Reading a nanobody interface on a Gemmatimonas acylphosphatase

The starting design is a 112-residue nanobody (VHH), modelled with its three CDR loops and part of its framework against a helix and two loops of an acylphosphatase from Gemmatimonas.

Target sequence: MEQGTSRRFRVSGRVQGVGFRWFVKEEARRLELRGWVRNEPNGDVLLEASGGTEALEELQALVRMGPPGAQVTRLVREAPDTLGDVSLPFPFAVHR

Starting nanobody: EVQLVESGGGLVQAGGSLRLSCVASGISPSDFRLAWYRQPPGNERDWVATIVDGFTAYADSVKGRFTVSRDNAKNTLYLQMNSLEPEDTATYYCWDYLNNIWGQGTLVTVSS

Residues are numbered sequentially along each chain, not by an antibody scheme. On the target's helix, Trp22 and Phe23 offer aromatic surfaces beside the charged Lys25, Glu26, Glu27 and Arg30. One target loop presents Val18 and Gly19, the other Pro67, Pro68 and Gly69.

The nanobody surrounds the target's Pro68 with Ala35 at the end of CDR1, framework residues Tyr37 and Trp47, and CDR3 residues Trp95 and Tyr97. Its CDR2 residues Val52, Asp53 and Phe55 meet the target's Trp22, while Ala57 rests on the target's Val18. Arg33 in CDR1 faces the helix's charges.

All structures and binding outcomes here are computed estimates, which only experiments could confirm. Each mutant is made from, and compared with, the best design so far, called the incumbent.

1. What happens with V52W, which puts the largest aromatic side chain into CDR2? Prediction: by the model, the mutant is about as likely to bind as the starting design, which remains the incumbent. Val52 touches the target's Trp22 and Glu26, and Trp52 keeps both while reaching Val18, Gly19, Phe23 and Pro67. However, the salt bridge from the binder's Asp53 to the target's Lys25 disappears. That loss may offset the wider packing.

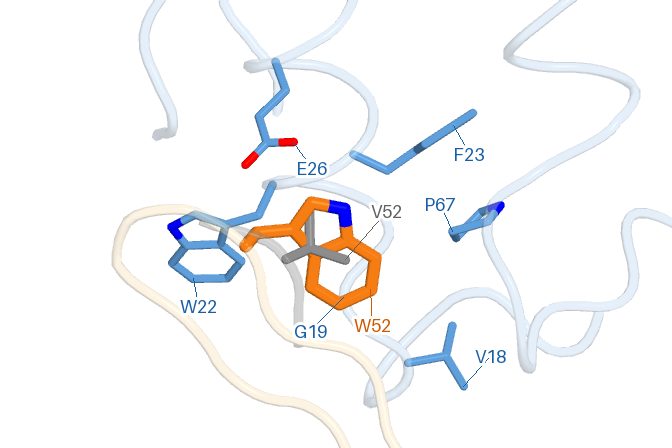
V52W beside target residues Val18, Gly19, Trp22, Phe23, Glu26 and Pro67, with the old side chain gray, the new one orange and the target's residues blue. Each close-up shows one of several predicted models, with close polar atoms joined by dashes; the text follows the consensus of the predictions, so the two can differ.

2. How does F32L, exchanging a ring for a branched chain in CDR1, compare? Prediction: the modelled chance of binding hardly moves, and the incumbent stays. Neither Phe32 nor Leu32 makes steady contact with the target. One hydrophobic residue replaces another outside the contact surface, which probably explains the indifference.

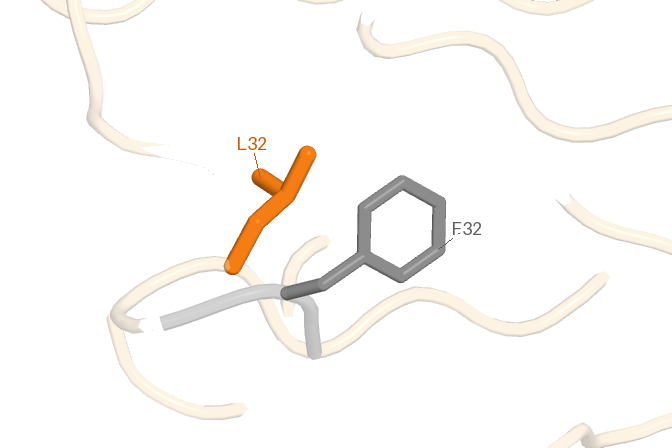
F32L, with no target residue near enough to be drawn.

3. What does R33H do, one position further along CDR1? Prediction: this mutant comes out level with the incumbent and is not kept. Arg33 lies against the target's Glu26 and forms salt bridges with Glu26 and Glu27, but also sits near the positive Arg30. The shorter, mostly neutral His33 makes only a hydrogen bond to Glu27. Giving up attraction and repulsion together may leave the balance unchanged.

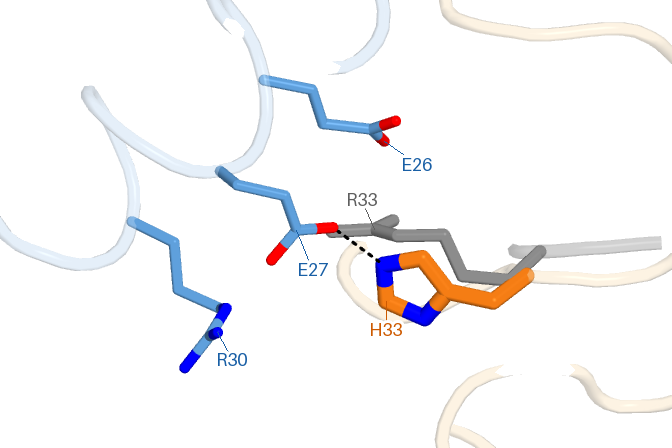
R33H with the target's Glu26, Glu27 and Arg30.

4. How does the design respond to F55I in CDR2? Prediction: the model finds it much less likely to bind, so the mutation is dropped. Phe55 lies against the target's Gly19 and Trp22, whereas with Ile55 the nanobody has no reliable placement. Glycine leaves the backbone exposed and tryptophan offers a broad face, both natural partners for a flat ring. Isoleucine is also hydrophobic, but its branched shape probably fits this surface poorly.

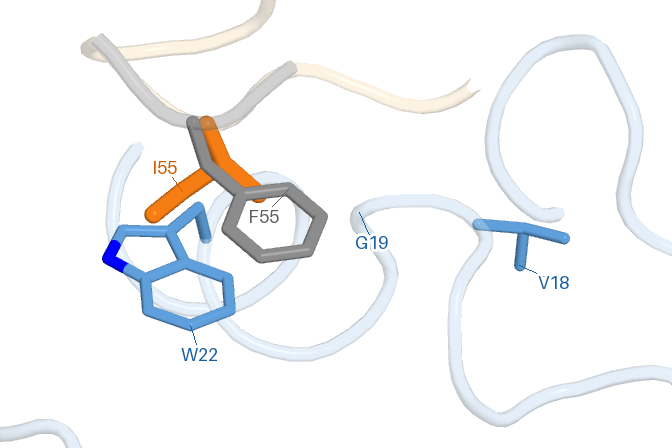
F55I overlaid on the earlier design's pose, with the target's Val18, Gly19 and Trp22.

5. What follows from Y97N, a smaller polar residue in CDR3? Prediction: binding becomes far less likely in the model, and the incumbent holds. Tyr97 touches both Phe23 and Pro68 of the target, spanning the helix and the proline loop. With Asn97, the model cannot settle on a bound arrangement. Asparagine presumably lacks the reach and nonpolar surface to cover both partners.

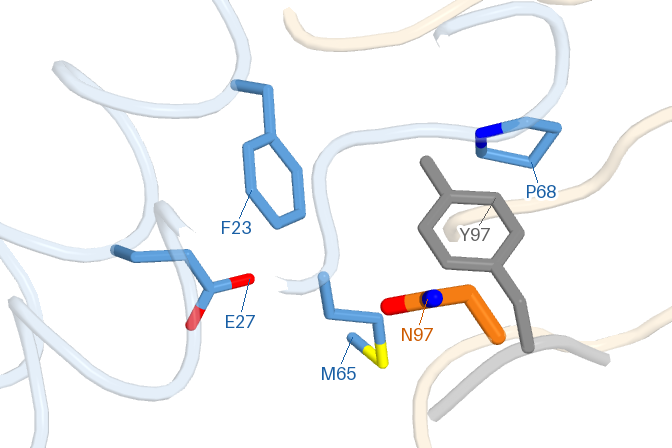
Y97N superimposed on the earlier pose, near the target's Phe23, Glu27, Met65 and Pro68.

6. What is the effect of F55Y, adding a hydroxyl to the CDR2 ring? Prediction: the mutant is no more or less likely to bind, by the model, and Phe55 stays. Tyr55 meets the same target residues, Gly19 and Trp22. Set beside the isoleucine result, this suggests that the ring matters and the hydroxyl adds little.

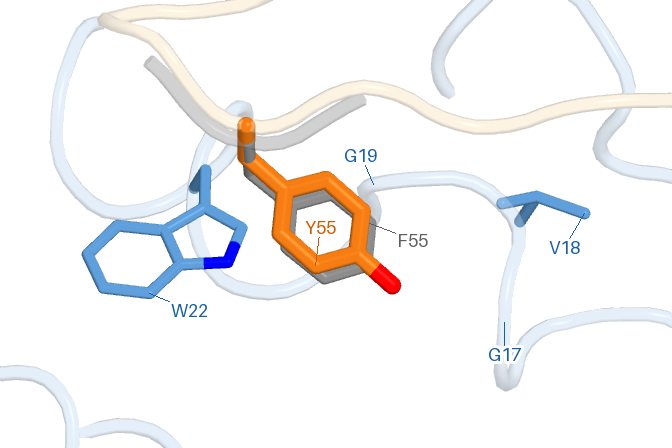
F55Y with the target's Gly17, Val18, Gly19 and Trp22.

7. How do F55R and A59S in CDR2 fare together with Y97R in CDR3? Prediction: this combination is less likely to bind, by the model, and is discarded. No dependable pose emerges. The rings that covered the target's Gly19, Trp22, Phe23 and Pro68 give way to flexible, charged side chains, while Ala59 had no steady contact to lose. The arginines are the likelier cause, though no mutation is isolated here.

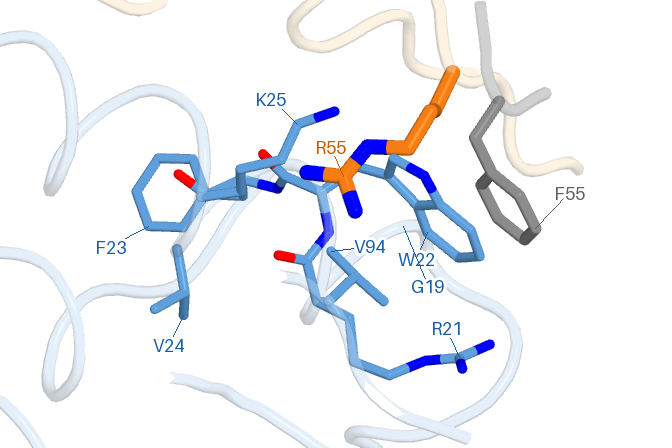
F55R laid onto the earlier pose, among target residues including Gly19, Arg21, Trp22, Phe23 and Lys25.

8. What about R33Y, F55Y and N100R, one mutation in each CDR? Prediction: the computed likelihood of binding falls sharply, leaving the incumbent in place. The complex has no well-defined arrangement. Tyr55 was tolerated alone, so suspicion falls on the other mutations or the combination. Tyr33 brings a bulky ring where arginine paired with the target's glutamates, and Arg100 adds charge at a position that had no steady contact. Their effects cannot be separated.

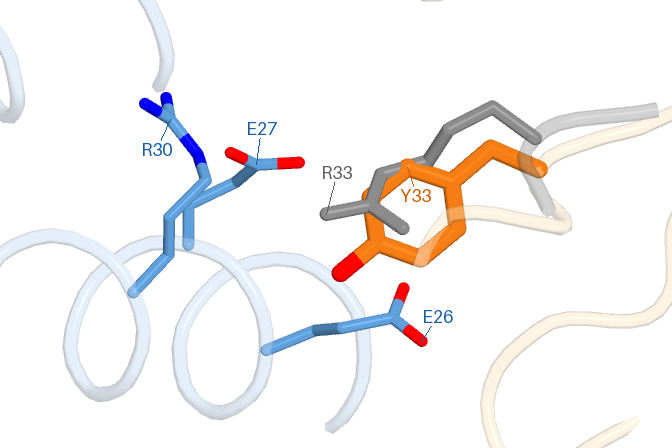
R33Y overlaid on the earlier pose, with the target's Glu26, Glu27 and Arg30.

9. Where do F55V and A57Q in CDR2, with W95L in CDR3, leave the design? Prediction: it is much less likely to bind, according to the model, and none of them is retained. The nanobody cannot be placed with confidence. Three contacts are altered at once: Phe55 on the target's Gly19 and Trp22, Ala57 on Val18, and Trp95 on Pro68. Valine resembles the isoleucine tried at 55, but the longer glutamine or the loss of the tryptophan ring could also contribute.

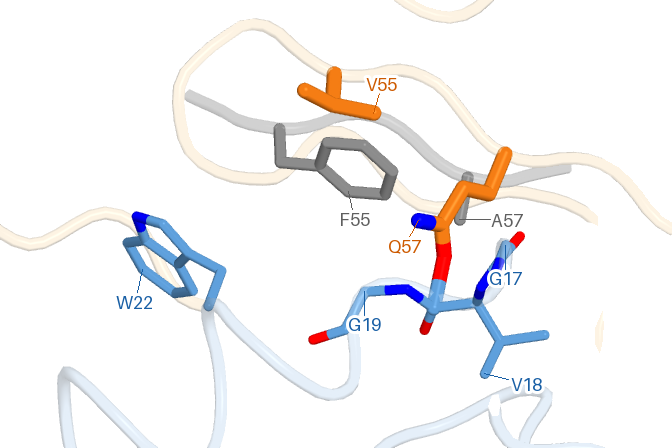
A57Q and F55V beside the target's Gly17, Val18, Gly19 and Trp22.

10. What comes of S28T in CDR1 with T56I and A57T in CDR2? Prediction: the model rates binding as far less likely, and the starting design continues as incumbent. The mutant yields no trustworthy pose. Of the three original residues, only Ala57 steadily touches the target, at Val18. A branched threonine may crowd that spot, although the other two mutations could act indirectly through loop shape.

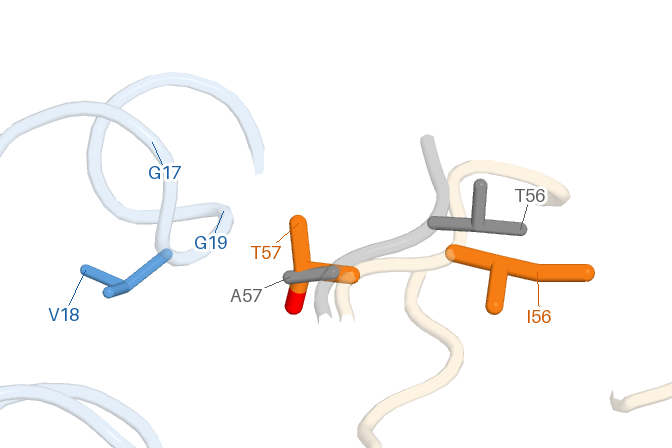
A57T and T56I near the target's Gly17, Val18 and Gly19.

11. How does the nanobody take D53Q and F55Q in CDR2 plus Y97F in CDR3? Prediction: its modelled prospects of binding drop steeply, so the set is rejected. Its position on the target becomes uncertain. Gln53 removes the charge that paired with the target's Lys25, Gln55 removes the ring against Trp22, and Phe97 lacks tyrosine's hydroxyl. Losing the ring at 55 is a plausible cause, but this mutant cannot show whether Phe97 alone would be tolerated.

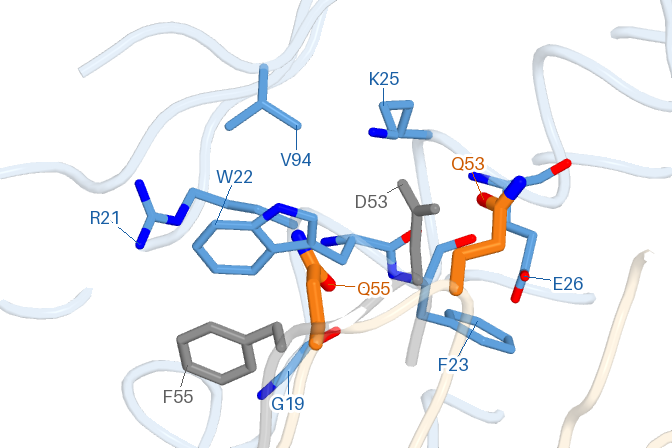
D53Q and F55Q set on the earlier pose, with target residues including Gly19, Trp22, Lys25 and Glu26.

12. What does F55H, a smaller and more polar ring in CDR2, bring? Prediction: the mutant is more likely to bind, by the model, and becomes the new incumbent. His55 keeps the contact with the target's Trp22 but not the one with Gly19. This fits a preference for a flat ring against the tryptophan. The contacts do not explain why histidine surpasses phenylalanine.

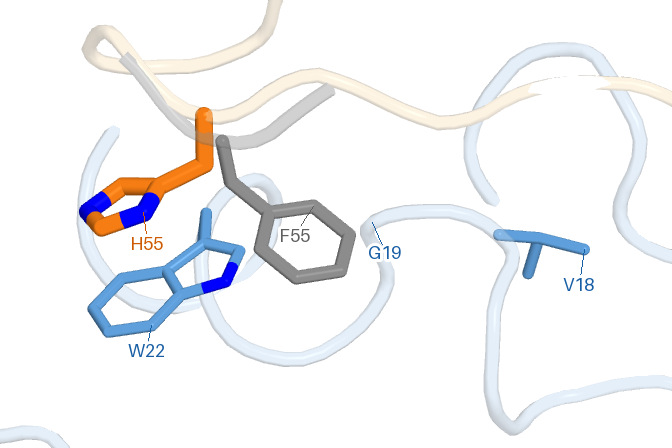
F55H with the target's Val18, Gly19 and Trp22.

13. Starting from the His55 design, what results from F32W, H55Y and N100Y, one in each CDR? Prediction: binding is much less likely in the model, and His55 is retained. No convincing complex forms. Tyr55 replaces the histidine against the target's Trp22, but it held a pose in mutant 6, so it seems an incomplete explanation. Neither Phe32 nor Asn100 had steady target contacts, and larger rings there may disturb the nanobody's own loops.

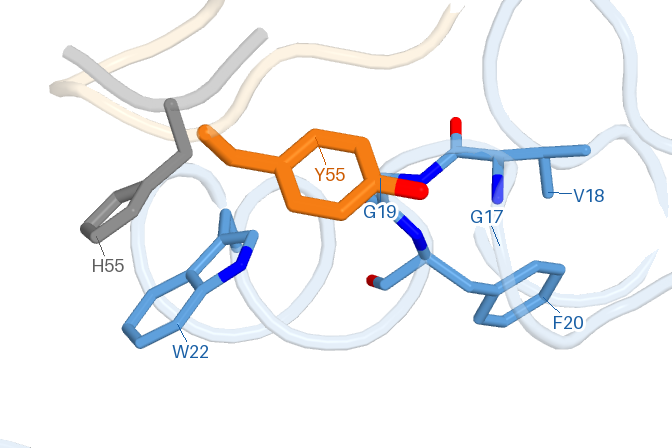
H55Y superimposed on the earlier pose, with the target's Gly17, Val18, Gly19, Phe20 and Trp22.

14. How do V52W, D53V and T56A, all in CDR2, compare with the incumbent? Prediction: together they make binding more likely, by the model, and all three are carried forward with His55. In the His55 design, Val52 touches the target's Trp22 and Phe23, and Trp52 adds Val18, Gly19, Glu26 and Pro67. Asp53 had paired with the target's Lys25 while lying near the like-charged Glu26. Val53 gives up both interactions, and a backbone hydrogen bond to Glu26 appears. Position 56 makes no steady contact either way. Wider packing and reduced repulsion may cooperate, but Trp52 alone did not improve the starting design, and no single mutation can be credited.

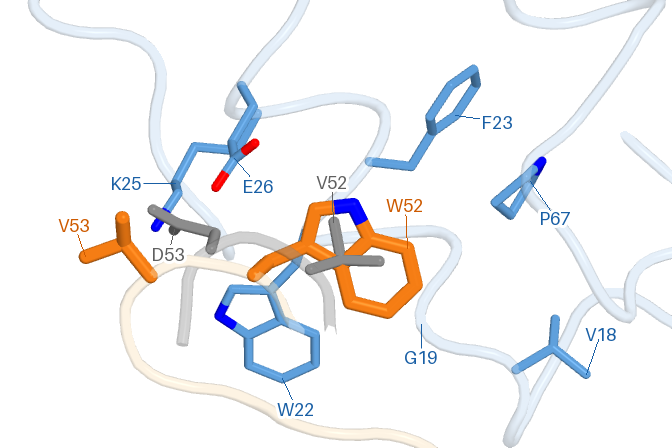
V52W and D53V among the target's Val18, Gly19, Trp22, Phe23, Lys25, Glu26 and Pro67.

15. What does A57V, two extra methyl groups in CDR2, do to this incumbent? Prediction: the model makes the mutant far less likely to bind, and alanine stays. Val57 still touches the target's Val18 and also reaches Gly19, so the extra contact is no sign of a better fit. A branched side chain may press too closely on this loop, which would agree with the threonine in mutant 10.

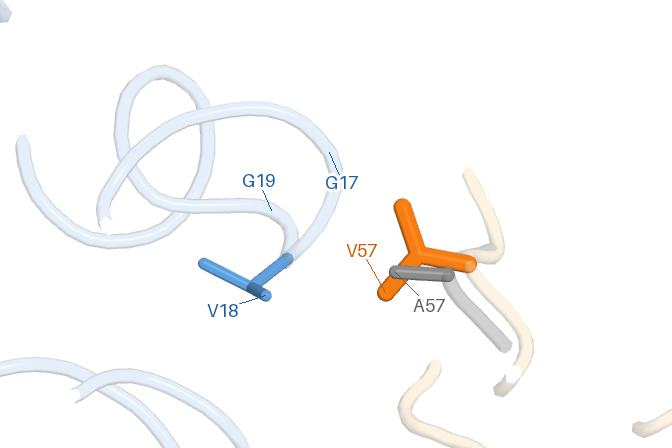
A57V beside the target's Gly17, Val18 and Gly19.

16. How does R33H in CDR1 behave alongside the current CDR2? Prediction: the computed chance of binding is essentially unchanged, and Arg33 is kept. Here arginine forms a salt bridge with the target's Glu27 while remaining near Arg30, and His33 only grazes Glu27. As in mutant 3, the charge pairing seems to bring little net benefit.

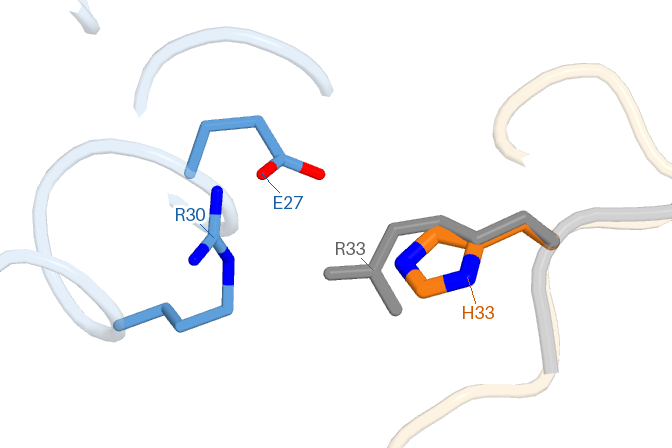
R33H with the target's Glu27 and Arg30.

17. What happens with A57K, a long, positive side chain in CDR2? Prediction: the mutant is much less likely to bind, by the model, and the incumbent stands. Alanine's contact with the target's Val18 gives way to a complex the model cannot place reliably. Lysine differs from valine in shape and charge, yet both lose heavily, suggesting that space here is limited.

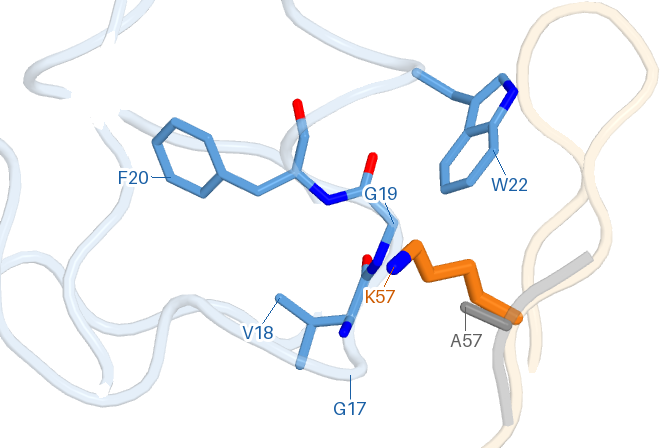
A57K overlaid on the earlier pose, with the target's Gly17, Val18, Gly19, Phe20 and Trp22.

The best design overall is mutant 14, which differs from the start by V52W, D53V, F55H and T56A. By the model it is far more likely to bind than the starting nanobody, although its predicted interface is only moderately confident.

Final nanobody: EVQLVESGGGLVQAGGSLRLSCVASGISPSDFRLAWYRQPPGNERDWVATIWVGHAAYADSVKGRFTVSRDNAKNTLYLQMNSLEPEDTATYYCWDYLNNIWGQGTLVTVSS

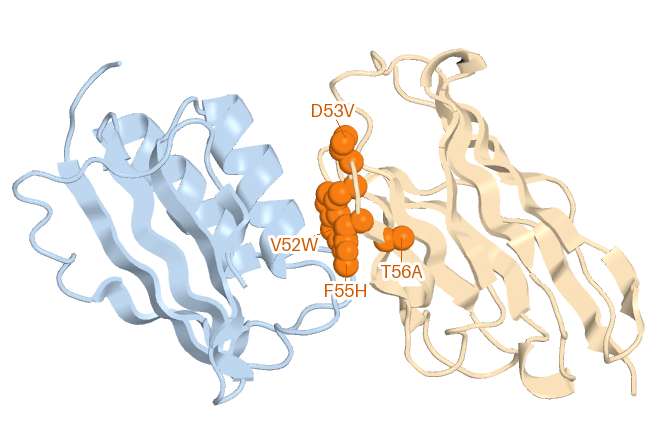
The whole final complex, with the target pale blue, the binder pale orange and the side chains that differ from the start as orange spheres.

For this target, the predictions favor a binder that covers Trp22, Phe23 and Pro68 with rings. Binder position 55 does best with histidine against Trp22 and tolerates phenylalanine or tyrosine, while every mutant without a ring there fares worse. Tyr97 spans the target's Phe23 and Pro68, and asparagine is a poor substitute. The binder's Ala35, Tyr37, Trp47 and Trp95 complete the enclosure of Pro68, though none is tested individually.

In CDR2, the model prefers Trp52, reaching across the target's helix and both loops, as part of a set with uncharged Val53 and Ala56. Position 57 appears to need a small side chain against the target's Val18, since every larger replacement for alanine belongs to a much poorer mutant. Salt bridges seem less important: position 33 accepts arginine or histidine, and the best design has no pairing with the target's Lys25. The main things to avoid, on these predictions, are removing the rings at 55 and 97, enlarging 57, and assuming that more contacts make a better binder.